The target was a pyridoxamine 5'-phosphate oxidase family protein from a Candidatus Bathyarchaeota archaeon: MNSDRGLFDEAEEKLLLRCSLGRICTIDGGGYPHCVRVDYVYHKGTILVGSLVLRKWHSHLSANPKVAFEIDMYENAENGVFDFRGLMIKGRANLIEDTRQKKEAVALLRAQHPGAPFGTNPVIVGIFPMKRLRWGPWEKIHEP

The starting design was an 89-residue minibinder: GNYSVKKEIEPTEGMNEIIKQLPESGDEVVLLLENGKKVKVEFDPEEGNKKVKFTLFSKTKLTEEEQEESVKIVKEFLKAEVKEYRRYQ

Predicted complex (target, then binder):
């Protein structure tokens, strides 16, 4: 399907761009959820997570690529409304193997996370959203 | 892997504490070298260790250069883990 339609509306994309810390949930070998806090960057409908090394949660993805990913706010907005917006994403994730795509991901991640270590062959996970659920005062918060 | 080699490095503050947690958590550490080779790392958390000790496991024998790259990544990993742990102290 050739479409310009994205999963996220403008407000949701602004929140994805504003936040830099999220939670990825994977399914381990025993069928339990495994939740890891990660630094991320949002880019063109995809969530990118970089690591220096492969960890256990990366191995979960080869057996089961289904993931959840969550971001949220917990602060007062400039208009006096308490901003407790949250966004939970269900989708699929995999390691990005292409060298050029990895280099692009590292550049994006470093712009968002100065000083993050990646080595010469970084571990990059792409999260590809398929569904989302949101809560909080989305209509009352105006992003500049 | 079919091959292994033992390594030691001088610890910086906090590295040995991090290592003690890794084996108990069941968490895995696998290095991805520049050439794409994967190297599994097992840390030795023995009580009283004055050095950070670990074993590199691989499917093919590591060259001296690959061993040096592996040690460098382990150092960076442990430093990053100590920094993350202390962010909440």

The site centred on the target's L52, V53, L54, R55 and K56, flanked by T120 to V123 and by R37. The binder's second strand lay along it, the loop before that strand reached target R55 and K56, and the second helix met target L52, V53, R55 and R37. All structures and binding outcomes here were computed, not measured.

The first mutant, E to K at position 28 with L to E at 32, was predicted to weaken binding greatly. Binder E28 had lain against target K56, and L32 against target N121 and V123; now no reliable pose emerged. Placing lysine beside lysine, or a charge against valine, could have been responsible.

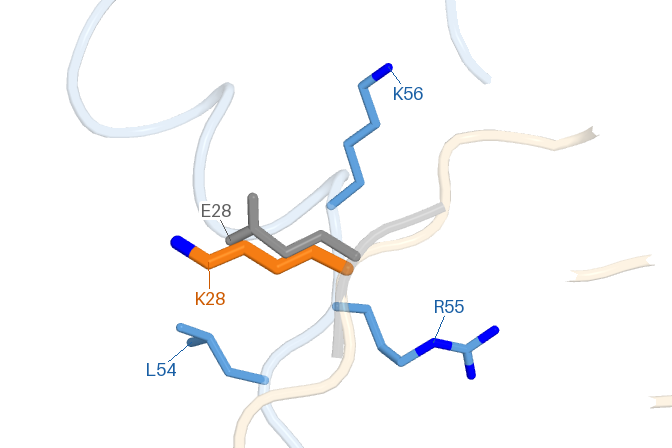
E to K at position 28 near target L54, R55 and K56, with the old side chain gray, the new one orange and target residues blue. Each close-up shows one of several predicted models, with close polar atoms joined by dashes; the text goes by what most predictions agree on, which may be fewer bonds.

Changing V to T at position 30 and K to E at 79 was predicted to strengthen binding. On the binder's second strand, T30 kept valine's backbone hydrogen bond and packing with target L54, as suits a similarly branched residue. Helix position 79 had no lasting contact either way, so the contacts left the gain unexplained. This became the working design.

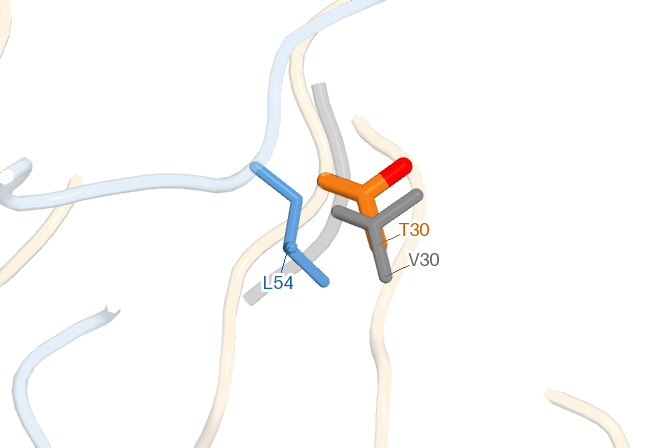
V to T at position 30 beside target L54.

V to I at position 29 plus E to D at 34 was predicted to destabilize the complex. Isoleucine still rested on target V53, and binder D34 hydrogen-bonded to target T120, where glutamate had packed. However, binder E28 lost its contacts with target R55 and K56, perhaps displaced by its bulkier neighbour.

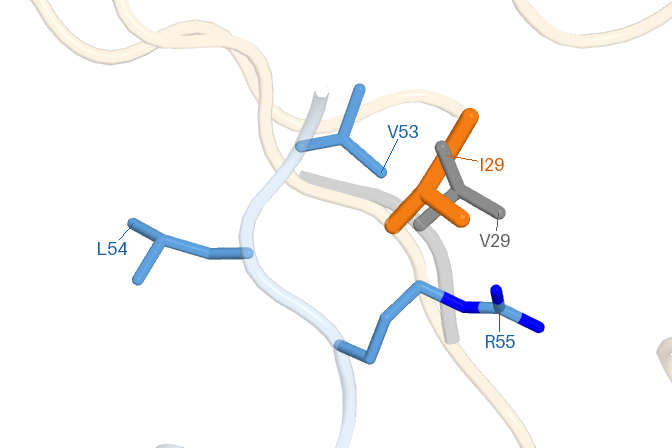
V to I at position 29 with target V53, L54 and R55.

Much weaker binding was predicted for E to Q at position 28 with K to F at 38. Binder Q28 only grazed the target, giving up the backbone hydrogen bond to R55 and the packing on K56. In the binder's third strand, F38 met target L54 as lysine had, while binder L31 gained contact with target V53. Losing a negative charge beside two basic residues was a plausible cause.

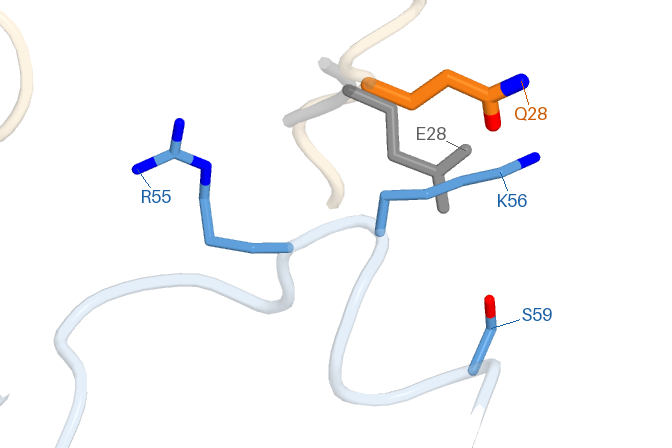
E to Q at position 28 with target R55, K56 and S59.

The pairing of E to D at position 28 and L to M at 31 was predicted to destabilize the complex severely. No dependable pose remained. Binder L31 had only brushed target V53, and aspartate preserved the charge at 28, so glutamate's length may have mattered too, although that position was never changed alone.

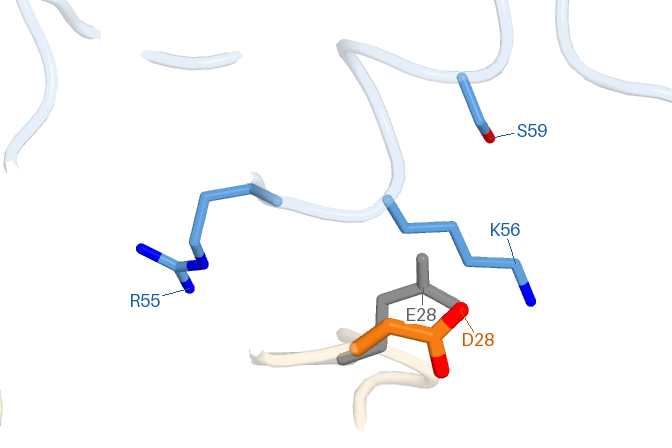
E to D at position 28 with target R55, K56 and S59.

P to A at position 11 and P to V at 23 were together predicted to stabilize the complex. Neither position, in a binder loop and the first helix respectively, held a steady target contact before or after, and binder E28 even lost its hydrogen bond to target R55. Removing prolines may have eased the binder's backbone. Both substitutions joined the working design.

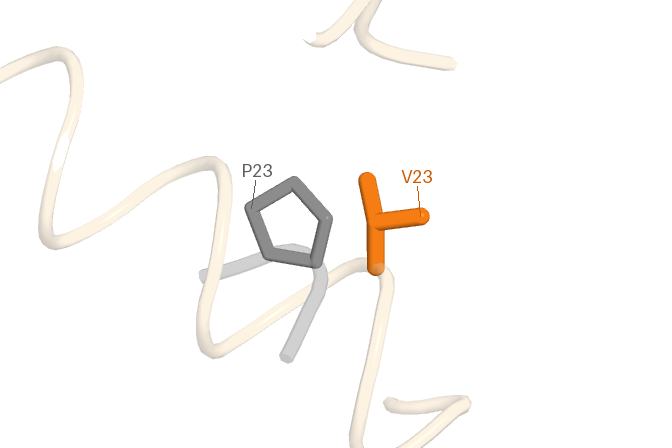
P to V at position 23, with no target residue near enough to draw.

Predicted binding was essentially unchanged by G to E at position 26 with V to A at 29. Binder residue 26 kept its backbone hydrogen bond to target K56, but the small A29 scarcely reached target V53. Binder I73 left target L52, while binder R87 gained a salt bridge to target D39, possibly offsetting the losses. Neither substitution was kept.

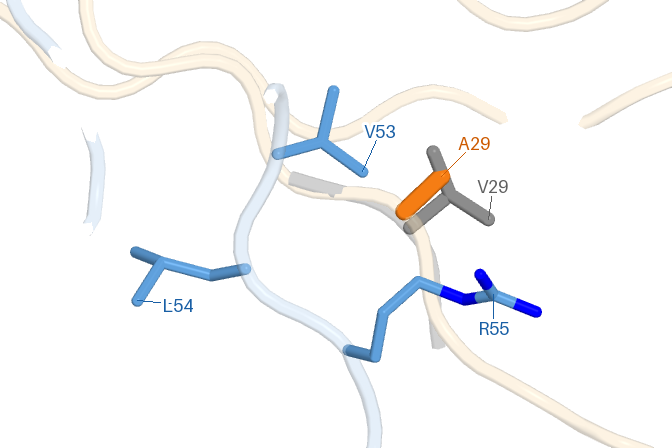
V to A at position 29 with target V53, L54 and R55.

In the second helix, E to D at position 76 with F to M at 77 was predicted to weaken binding sharply. Both acids merely skimmed target L52. Binder F77 had covered target V53 and R55, whereas methionine reached only V53. The pose shifted, and packing on target K56, T120 and N121 disappeared, suggesting that the ring had helped seat the binder.

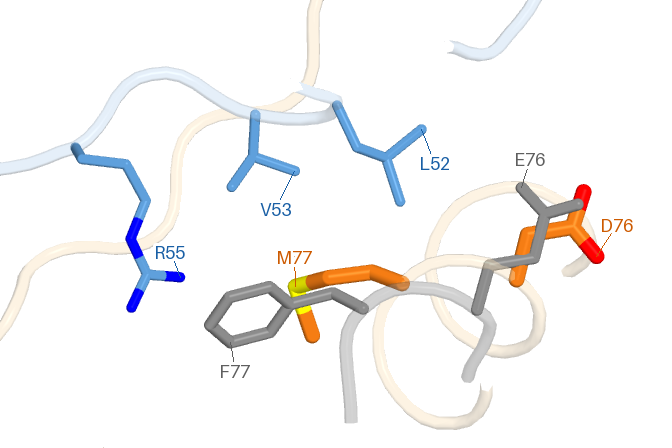
F to M at position 77 and E to D at 76, with target L52, V53 and R55.

A less stable complex was predicted for E to H at position 34 with F to Y at 77. Binder H34 gave up target T120 and hardly met N121. Binder Y77 stayed on target V53 but traded packing on R55 for a hydrogen bond, and binder E81 lost its salt bridge to that arginine.

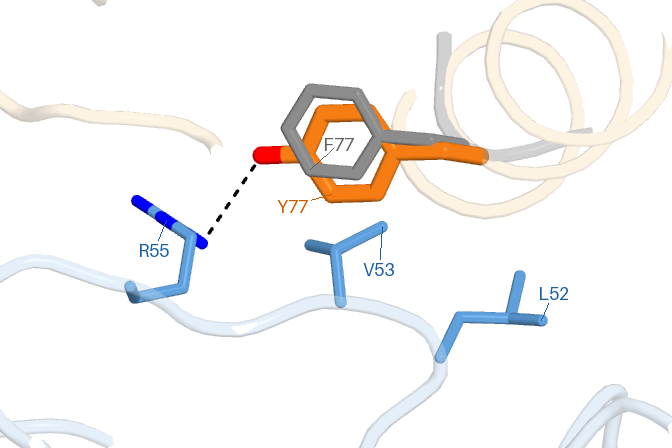
F to Y at position 77 with target L52, V53 and R55.

Combining F to Y at position 77 with T to V at 30 was predicted to weaken binding greatly. Binder V30 made the same contacts with target L54 as threonine. Tyrosine both packed on and hydrogen-bonded to target R55, yet binder E81's salt bridge vanished again, as though the hydroxyl competed for the arginine. The larger drop hinted that T30 was useful, for reasons the contacts did not show.

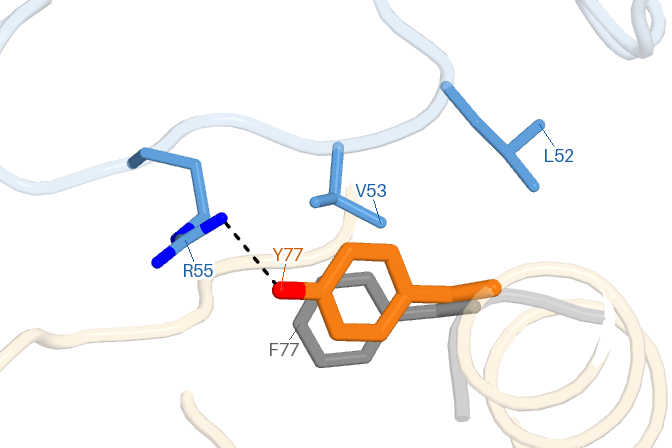
F to Y at position 77 beside target L52, V53 and R55.

L to S at position 32 with F to W at 77 was predicted to destabilize the complex. Serine nearly lost the contact that leucine had made with target N121. Tryptophan added target L52 to V53 and R55, but binder E81's salt bridge broke once more. Since tryptophan has no hydroxyl, extra bulk at 77 seemed the likelier common cause.

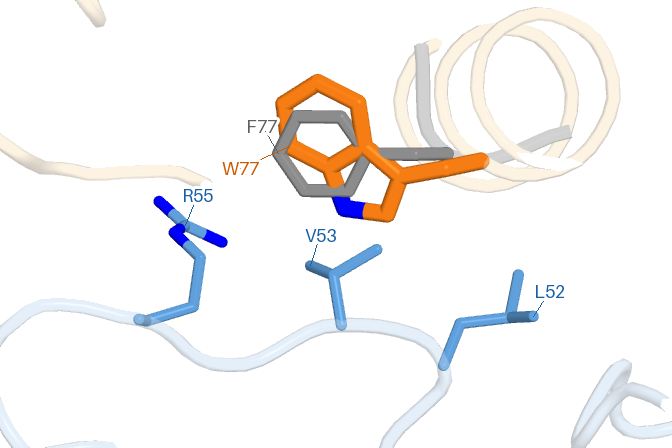
F to W at position 77 with target L52, V53 and R55.

The mutant carrying L to V at position 32 and E to R at 76 was predicted to bind about as well as the working design, which stayed in place. Binder V32 packed on target L54 instead of N121, and the long R76 settled against target L52 and P117, where glutamate had made little contact.

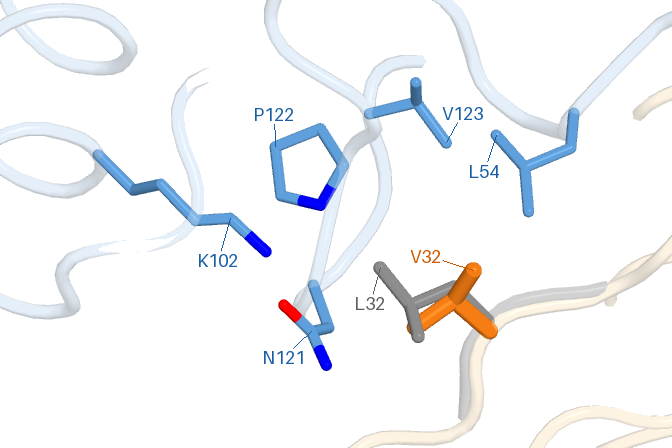
L to V at position 32 with target L54, K102, N121, P122 and V123.

Weaker binding was predicted for L to F at position 32 with E to D at 76. Phenylalanine extended leucine's contact with target N121 to L54 and V123, but binder K38 came away from L54, possibly crowded out. Binder D76 remained at the fringe of target L52, though its shorter side chain, less favourable in a helix, may also have contributed.

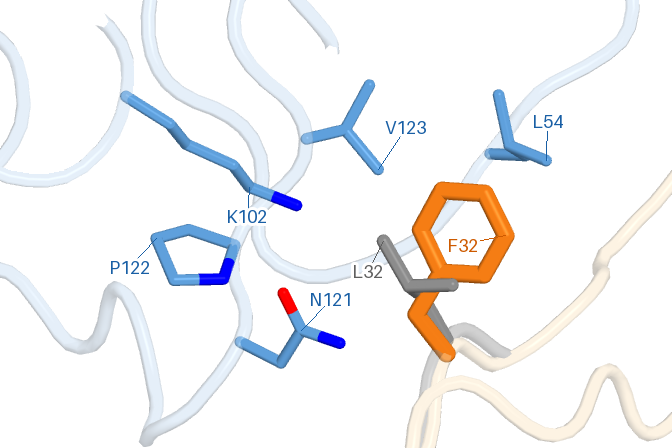
L to F at position 32 with target L54, K102, N121, P122 and V123.

L to F at position 33 with E to A at 84 left predicted stability about the same and was not kept. Binder residue 33 retained its backbone hydrogen bond to target N121. Binder L32 swapped packing on N121 for a backbone hydrogen bond, and binder E34 moved from target T120 to N121. Alanine removed the salt bridge to target R37, which therefore appeared dispensable here.

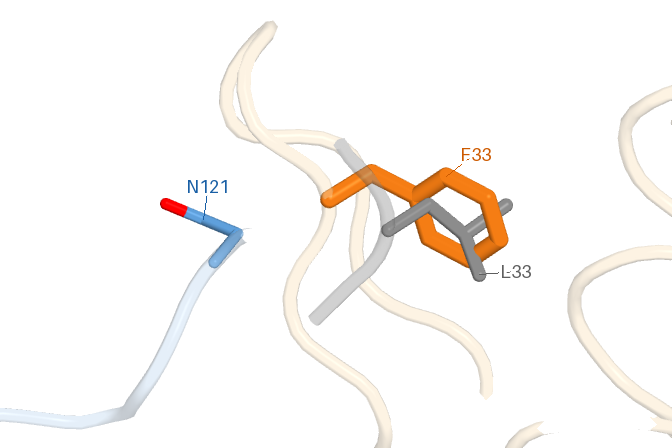
L to F at position 33 beside target N121.

L to I at position 22 and Y to R at 85 were jointly predicted to strengthen binding. In the binder's first helix, isoleucine only grazed target R55, just as leucine had, and position 85 in the second helix had no persistent target contact with either residue. The contacts offered no explanation. Both substitutions entered the working design.

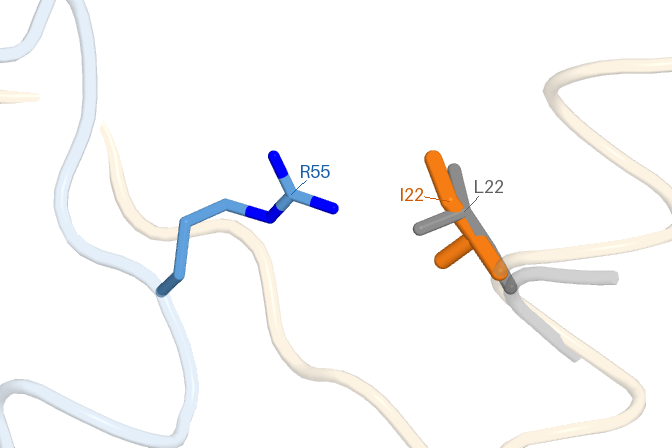
L to I at position 22 near target R55.

No real change in predicted binding followed G to S at position 26 with E to D at 34, so the working design stood. Binder S26 preserved the backbone hydrogen bond to target K56, and D34 again replaced packing on target T120 with a hydrogen bond. This tolerance pointed to isoleucine at 29 as the likelier culprit in the earlier D34 mutant.

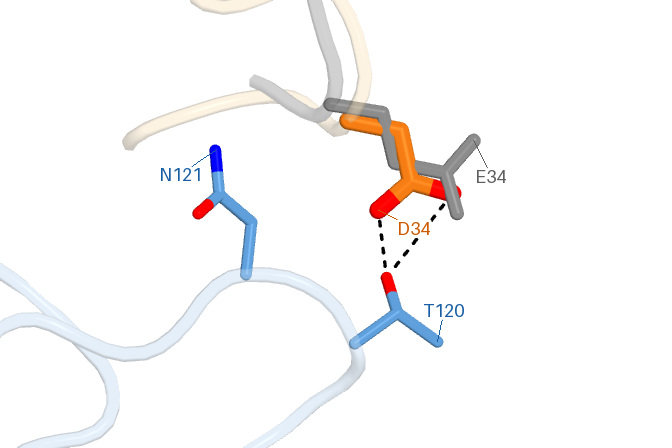
E to D at position 34 with target T120 and N121.

The best design carried A11, I22, V23, T30, E79 and R85, and was predicted to bind far more strongly than the starting design: GNYSVKKEIEATEGMNEIIKQIVESGDEVTLLLENGKKVKVEFDPEEGNKKVKFTLFSKTKLTEEEQEESVKIVKEFLEAEVKERRRYQ

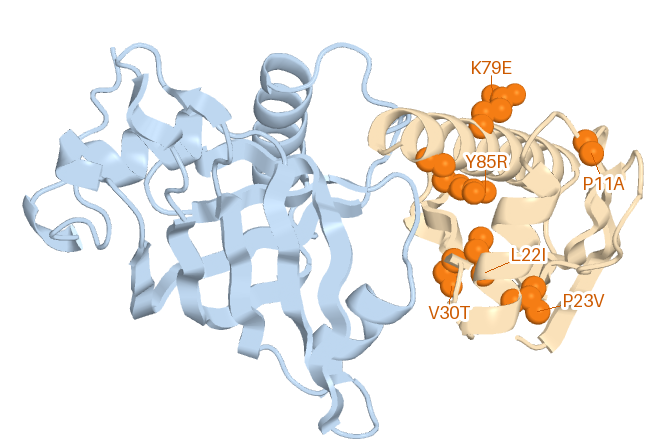
The final complex, with the target pale blue, the binder pale orange and side chains that differ from the start as orange spheres.

The predictions favoured a binder strand hydrogen-bonded through its backbone to target L54 and N121, with valine at 29 against target V53, threonine at 30 against L54 and a medium-sized aliphatic residue at 32. They favoured acids around target R55 and K56, namely binder D27, E28 and E81, and phenylalanine at 77 across target V53 and R55. Binder K38, I73 and Y88 added packing on target L54, L52 and R37 respectively. Position 26 accepted other side chains, and 34 accepted either acid. Binder E84 ended up near the like-charged target D39 and seemed less important.

Because substitutions came in pairs, individual blame remained an inference, but the predictions argued against replacing E28 or F77, against polar or bulky residues at 32, and against gaining a contact at the expense of E81's salt bridge. The favoured mutants largely preserved the existing interface and changed mostly residues outside it.